Target, a Trm112 family protein from Pseudomonadota: MSIDKNIIDIVCCPVTRLPMELMPKQKLHELNKFIKDSELVNRDGTVLVDELHEALITRDGKFAYPIENGIPILLEGHGIALSQLESA

Starting design, a 92-residue minibinder: SNEEEESFEERIFELFYKQEEELTPVQRKAFDRFQERIDEIVEEYGVDESEEIIIILFKAATVIQNVDNEEKLEEFLDKQVEQFKEKVKENQ

Backbone model:
Amino acid sequence: MSIDKNIIDIVCCPVTRLPMELMPKQKLHELNKFIKDSELVNRDGTVLVDELHEALITRDGKFAYPIENGIPILLEGHGIALSQLESA
Amino acid sequence: SNEEEESFEERIFELFYKQEEELTPVQRKAFDRFQERIDEIVEEYGVDESEEIIIILFKAATVIQNVDNEEKLEEFLDKQVEQFKEKVKENQ
């Protein structure tokens, strides 16, 4: 299912209020590797178990939100801090 | 360990109610107005697609809570009503 691009242009991050963009496929693939290894948690502390087909990313690249059935899940607790991908 | 997965319908329904619950009184007024417009179309054309209705209501609530420009919000909601009406008419 694809997101209505009109939504992307008018919504902002519920936490930072930054504008957002569709997450590029390469970044999404990287995120999904962490999900597959059970190493990614959202702000609610829930470990993500299902790979994402689409996501939004804040313009500064620091937060992401899942898109489900063409709807971005813009709930603060469902936000994903992308610093988790910079582990080491 | 395995974790229980929610069904699609259960997940969308729960997410919709979480989003709706966080609306401020001003946002709820806009949402209720939008819902009335959708309900009028459903009554006029006899729509049977309860999932499609929930999806458009969830989309509206999501945008209402996360948009920061009232003019853009009104334009978006008007477009959603028109697009829904056209889709319903095509399905007749």
């Amino acid at each position: 299912m694809s997101i209505d691009k009109n939504i992307i242009d008018i919504v902002c991050c519920p936490v930072t209020r930054l504008p957002m963009e569709l997450m590029p496929k390469q970044k999404l693939h990287e995120l999904n590797k962490f999900i597959k290894d059970s190493e990614l948690v959202n702000r609610d502390g829930t470990v993500l178990v299902d790979e994402l087909h689409e996501a939004l990313i804040t313009r500064d690249g620091k937060f992401a939100y899942p898109i489900e059935n063409g709807i971005p899940i813009l709930l603060e607790g469902h936000g994903i801090a992308l610093s988790q991908l910079e582990s080491a | 360990s395995n974790e229980e997965e929610e069904s699609f319908e259960e997940r969308i329904f729960e997410l919709f109610y979480k989003q709706e619950e966080e609306l401020t009184p001003v946002q709820r007024k806009a949402f209720d107005r939008f819902q009335e417009r959708i309900d009028e179309i459903v009554e006029e054309y006899g729509v049977d697609e309860s999932e499609e209705i929930i999806i458009i209501l969830f989309k509206a609530a999501t945008v209402i809570q996360n948009v920061d420009n009232e003019e853009k919000l009104e334009e978006f909601l008007d477009k959603q009503v028109e697009q829904f009406k056209e889709k319903v008419k095509e399905n007749q």

The site combined a helical stretch of the target, including I7 and I10, with loops carrying V11, I71, I73, L74 and L75. Charged residues such as D4, R17 and E68 lay around this hydrophobic surface, which the binder met mainly through helices 1, 3 and 4.

All structures and binding effects here were computed, and only experiments could confirm them. Each variant was compared with the reference, the best design so far. Edited residues belong to the binder, and their contact partners to the target.

## Variant 1

The edits were R to E at position 11 and V to A at position 63. In helix 1, R11 had formed a salt bridge with E68; in helix 3, V63 had packed against I7, I10 and V11.

Predicted affinity increased, and this variant became the reference. E11 faced a like charge in E68, and A63 only grazed I7, so neither explained the gain directly. A slight reseating may have helped: the binder's V67 reached the target's V11, and its D68 paired with the target's R17.

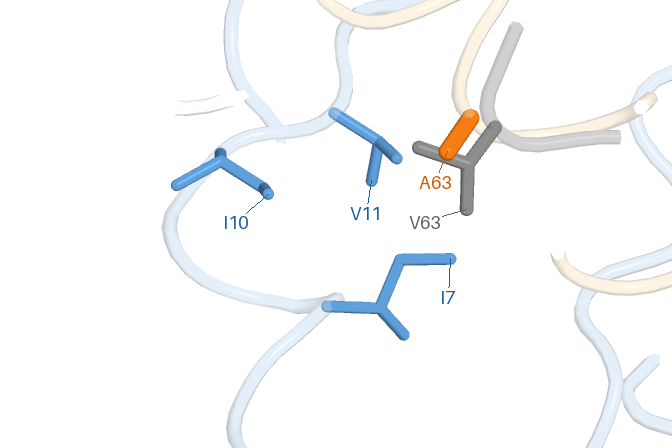
V to A at position 63 beside I7, I10 and V11, with the old side chain gray, the new one orange and target residues blue. Each close-up shows one of several predicted models, with close polar atoms joined by dashes; the text follows the consensus of the predictions, so the two can differ.

## Variant 2

This variant changed T to V at position 62 (helix 3) and V to F at position 67 (the following loop). T62 had touched L74, and V67 had touched I10 and V11.

Predicted affinity decreased sharply. V62 added contact with I7, but F67 made only glancing contacts, and the salt bridge to the target's R17 disappeared. The ring may have been too bulky for this loop.

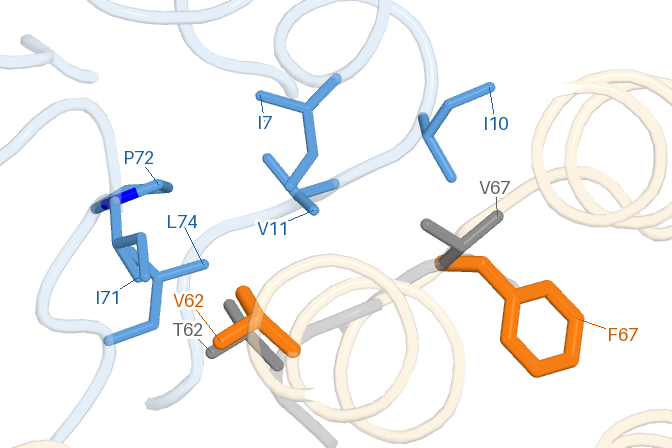
T to V at position 62 and V to F at position 67, near target I7, I10, V11 and L74.

## Variant 3

Next came K to R at position 18 (helix 1) and A to K at position 63. K18 had rested on L75, while A63 had brushed I7.

There was a large decrease in predicted affinity, and the binder could not be placed reliably. A long, charged lysine plausibly fitted poorly beside the target's I7, though neither edit was isolated.

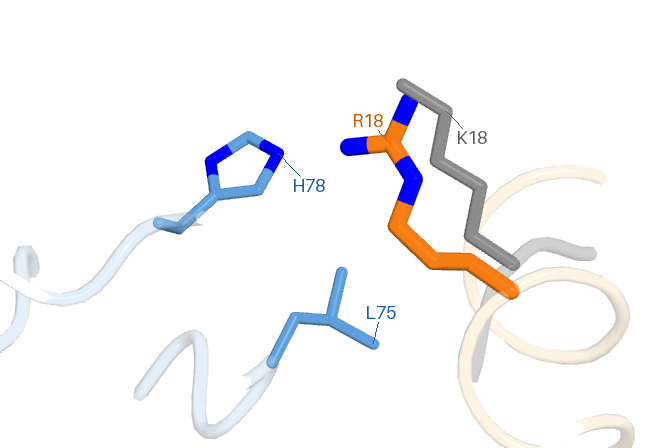
K to R at position 18, overlaid on the earlier pose, near target L75 and H78.

## Variant 4

The edits were K to E at position 59 (helix 3) and K to E at position 72 (helix 4). The lysines had packed against I71 and I10, respectively.

Predicted affinity decreased greatly. E72 still touched I10, but E59 lay against I7 and near the acidic D4, which lost its hydrogen bond with the binder's Q80. Replacing a positive charge near D4 was a likely cost.

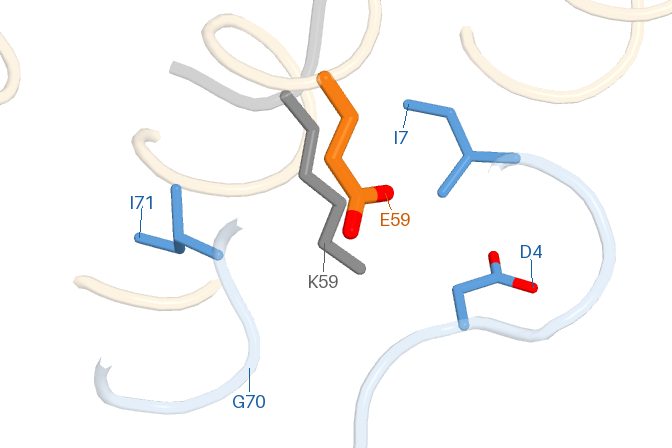
K to E at position 59, with target D4, I7, G70 and I71.

## Variant 5

This variant changed F to L at position 8 (helix 1) and D to R at position 68 (loop). F8 had touched N69, and D68 had formed the salt bridge with R17.

The pair increased predicted affinity and was carried into the new reference. L8 made no lasting contact. R68 lay along D9, V11, C12 and P19, hydrogen bonding to the backbone of D9 and V11, while its own backbone bonded to that of I10. Arginine's reach and hydrogen-bond donors probably outweighed its nearness to the target's positive R59, although the edit at position 8 may have contributed.

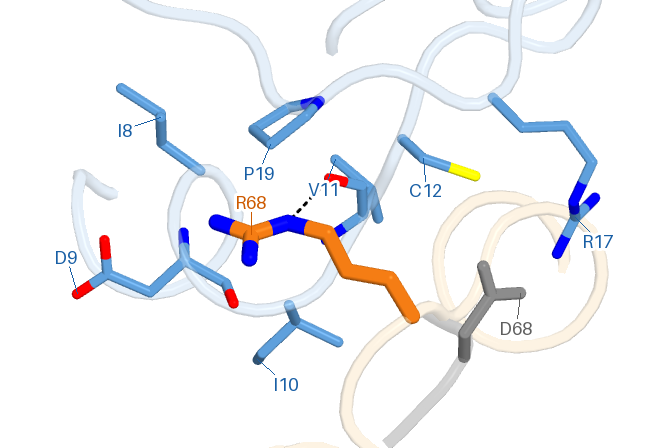
D to R at position 68, with target I8 through C12, R17 and P19.

## Variant 6

The edits were K to E at position 18 and N to Q at position 66 (helix 3). K18 had touched L75; N66 had packed against V11 and L74 and made a backbone hydrogen bond with C12.

Predicted affinity was essentially unchanged, and the reference stayed. Q66 kept those contacts, reached P14, and hydrogen bonded to R17 and the L74 backbone. E18 bonded to H78 but approached the acidic D44, so gains and costs may have cancelled.

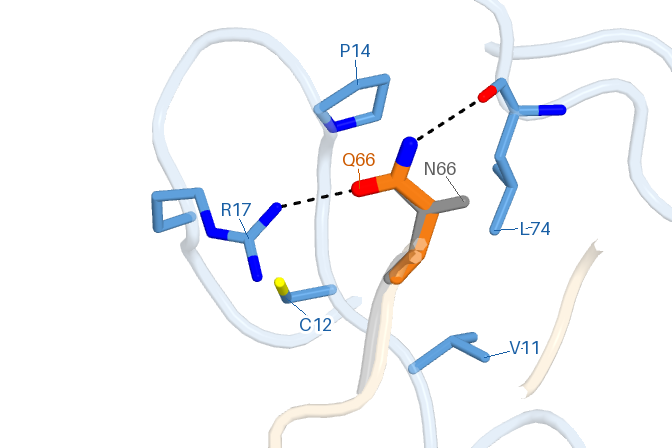
N to Q at position 66, with target V11, C12, P14, R17 and L74.

## Variant 7

Here the edits were K to M at position 18 and F to R at position 76 (helix 4). K18 had contacted L75, and F76 had covered N6, I7 and I10.

Predicted affinity decreased steeply, leaving no dependable binding pose. Putting a charge where an aromatic ring had covered the target's isoleucines was the likelier cause.

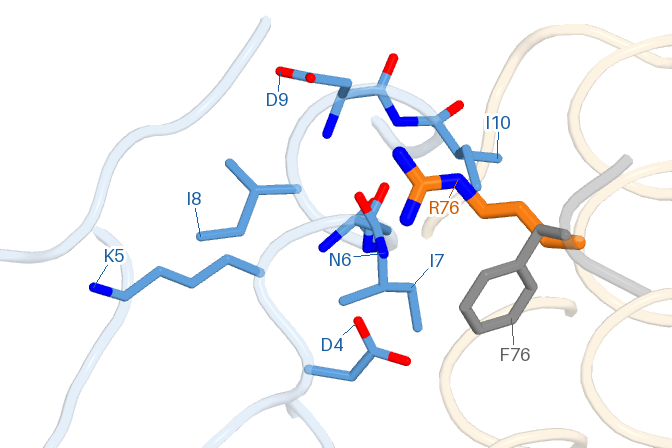
F to R at position 76, overlaid on the earlier pose, beside target D4 through I10.

## Variant 8

In helix 4, the edits were L to M at position 73 and Q to H at position 80. L73 had packed against I10, and Q80 had hydrogen bonded to D4.

A decrease in predicted affinity followed. Both interactions survived, so the contacts did not explain it.

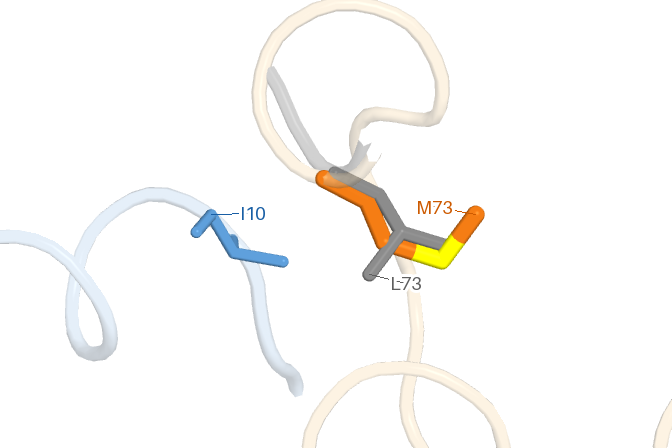
L to M at position 73, beside target I10.

## Variant 9

This variant changed L to A at position 8 and T to I at position 62. L8 had lacked a stable partner, whereas T62 had touched I71 and L74.

Predicted affinity decreased. A8 also stayed clear of the target, and I62 kept L74 but lost I71. Threonine's small, partly polar side chain may have fitted better here.

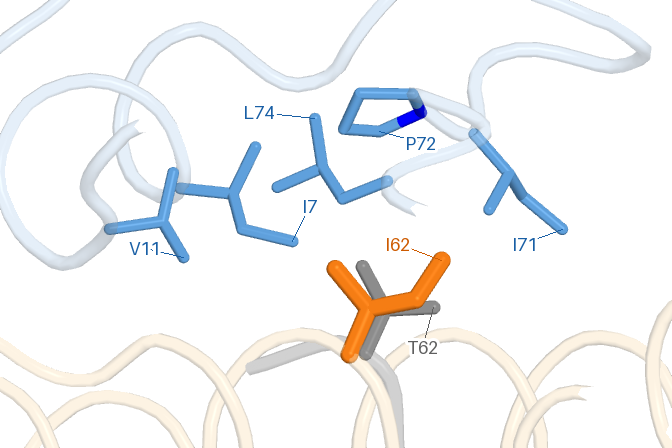
T to I at position 62, with target I7, V11, I71, P72 and L74.

## Variant 10

The edits were L to V at position 15 (helix 1) and K to E at position 72. L15 had packed against I73, while K72 had skimmed D9 and I10.

Together they decreased predicted affinity. V15 retained I73 and E72 touched I10, but the binder's R68 lost its hydrogen bond to the target's V11 backbone, perhaps loosening the loop's hold.

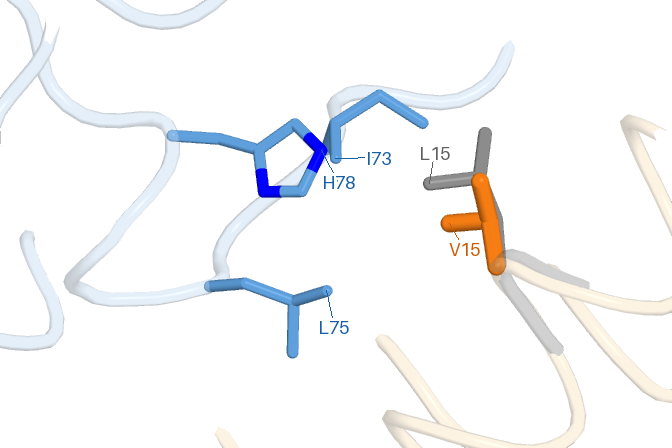
L to V at position 15, near target I73, L75 and H78.

## Variant 11

This variant combined F to R at position 76 with Q to L at position 80. F76 had covered N6, I7 and I10, and Q80 had bonded to D4.

Predicted affinity decreased dramatically, and the pose was uncertain. Arginine at position 76 had now accompanied this result with different companion edits, suggesting a need for a hydrophobic side chain. L80 also lacked a polar group for D4.

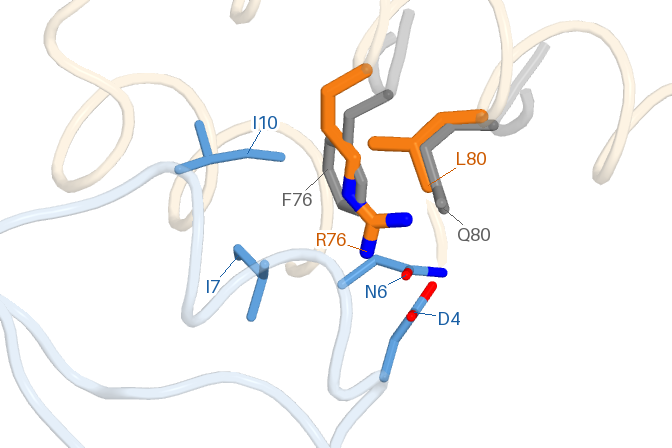
F to R at position 76 and Q to L at position 80, overlaid on the earlier pose, with target D4, N6, I7 and I10.

## Variant 12

The edits were E to H at position 11 and L to R at position 73. E11 had sat near E68, and L73 against I10.

The result was a large decrease in predicted affinity. H11 hardly met E68, R73 had no steady partner, and the binder's loop lost hydrogen bonds to the target's R17 and D9. Losing hydrophobic cover on I10 probably outweighed any relief of repulsion.

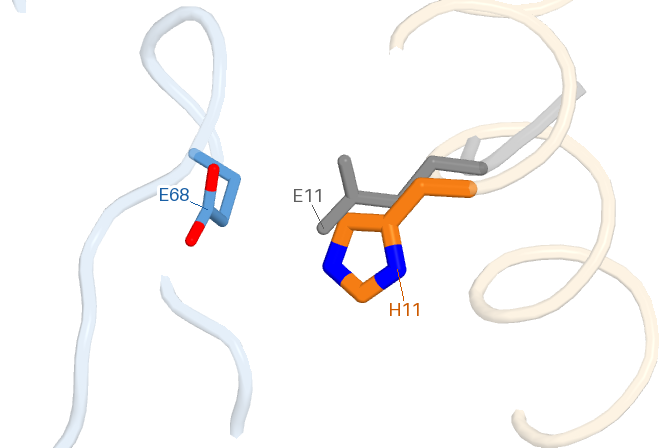
E to H at position 11, beside target E68.

## Variant 13

Here F to L at position 58 (helix 3) accompanied N to Q at position 66. F58 had spanned I71 and I73; N66 had engaged V11, C12 and L74.

Predicted affinity decreased. Q66 made the same extra contacts as in variant 6, but L58 reached only I71, suggesting that the larger ring was needed to span both isoleucines.

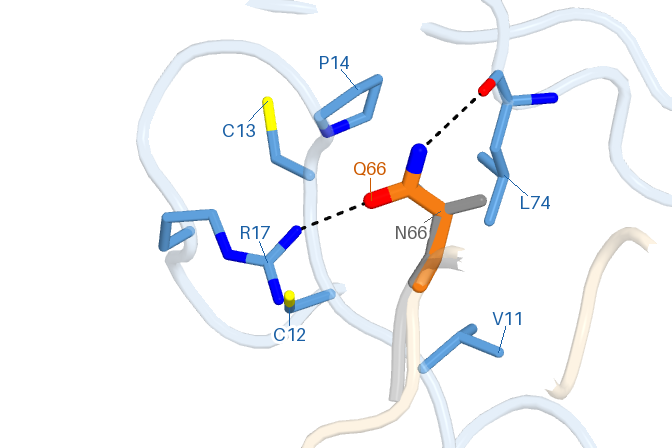
N to Q at position 66, with target V11 through P14, R17 and L74.

## Variant 14

The edits were L to F at position 15 and K to S at position 18. The old residues had touched I73 and L75, respectively.

These edits decreased predicted affinity. F15 met L75 instead of I73, S18 made no stable contact, and the binder's I12 and Q19 lost their partners. Helix 1 apparently sat less snugly.

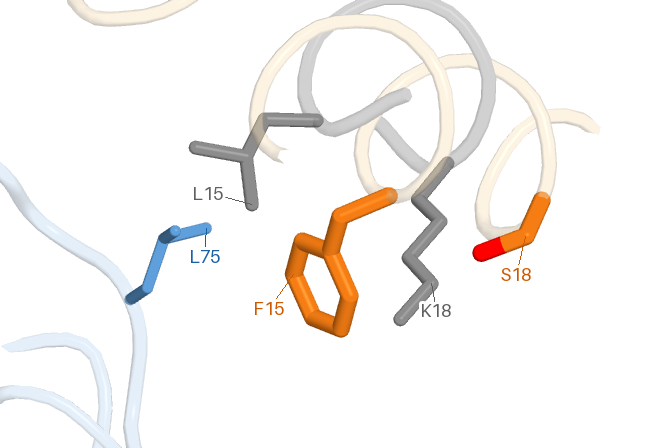
L to F at position 15 and K to S at position 18, with the old binder overlaid on the new pose, beside target L75.

## Variant 15

This variant paired F to L at position 58 with K to E at position 59. Both old residues had touched I71, and F58 had also reached I73.

Predicted affinity decreased substantially. L58 and the binder's L15 both lost I73, while E59 again approached D4. Thinner packing and charge repulsion probably added up.

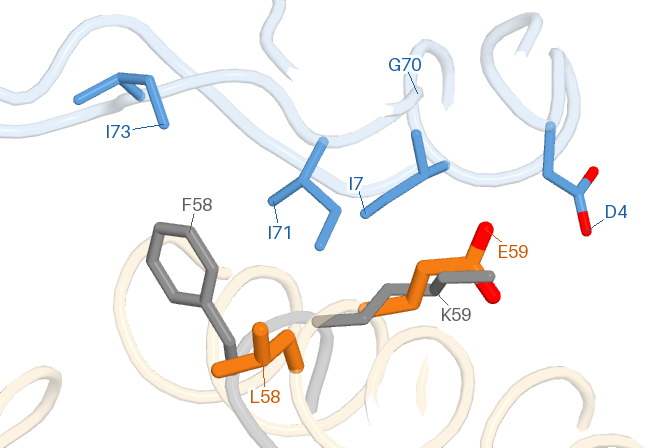
F to L at position 58 and K to E at position 59, near target D4, I7, I71 and I73.

## Variant 16

The edits were E to L at position 11 and K to E at position 18. E11 had neighboured E68, and K18 had rested on L75.

There was a decrease in predicted affinity. L11 gained I73, but the binder's L15 lost it, and E18 left L75. The new packing seemingly displaced existing contacts.

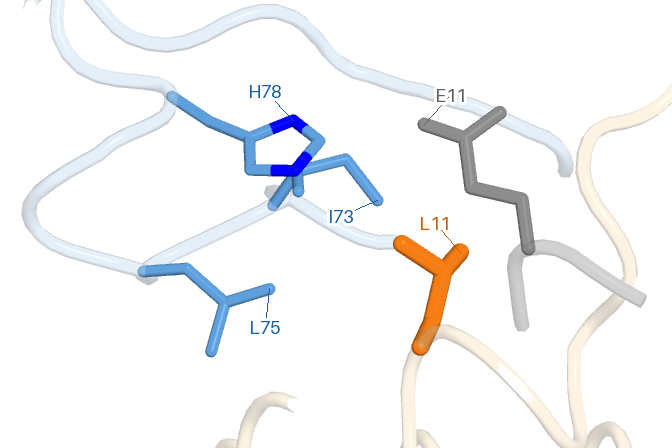
E to L at position 11, with the old binder overlaid on the new pose, near target I73, L75 and H78.

## Variant 17

This variant changed K to E at position 18 and K to V at position 59. The lysines had touched L75 and I71, respectively.

Predicted affinity decreased sharply. V59 retained I71, but E18 had no steady partner and the binder's L15 moved from I73 to L75. Every variant lacking K59 fared much worse, suggesting that its positive charge near the target's D4 mattered, though it was never edited alone.

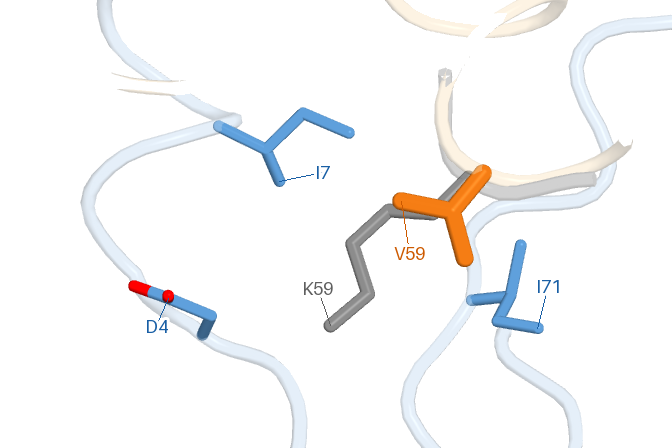
K to V at position 59, with target D4, I7 and I71.

## What the predictions favored

The best design was variant 5, carrying R to E at position 11, V to A at position 63, F to L at position 8 and D to R at position 68.

Final design: SNEEEESLEEEIFELFYKQEEELTPVQRKAFDRFQERIDEIVEEYGVDESEEIIIILFKAATAIQNVRNEEKLEEFLDKQVEQFKEKVKENQ

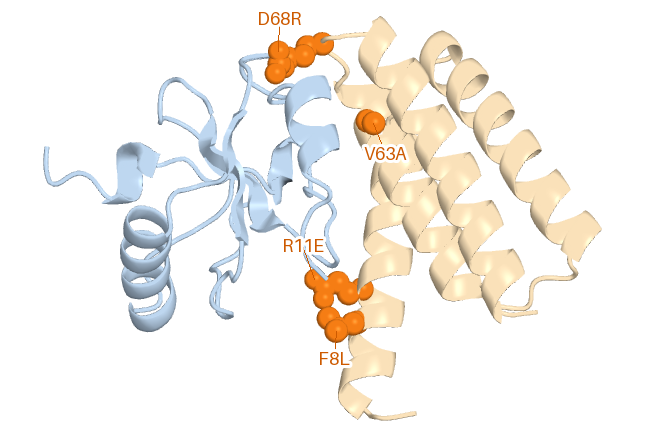
The final complex, with the target pale blue, the binder pale orange and side chains differing from the start as orange spheres.

Because edits came in pairs, preferences at single positions remained inferences. The predictions favored hydrophobic cover for the target's isoleucines: binder F76 over I7 and I10, L73 against I10, F58 across I71 and I73, and L15 on I73. Small side chains suited binder positions 62 and 63, and K18 provided a long side chain against the target's L75.

Among polar contacts, they favored binder R68 bonding to the target backbone at D9 and V11, asparagine or possibly glutamine at position 66, and K59 and Q80 near the target's D4. They disfavored charges at binder positions 63, 73 and 76, a bulky ring at 67, and replacing the lysine at 59, whether with an acid or with valine.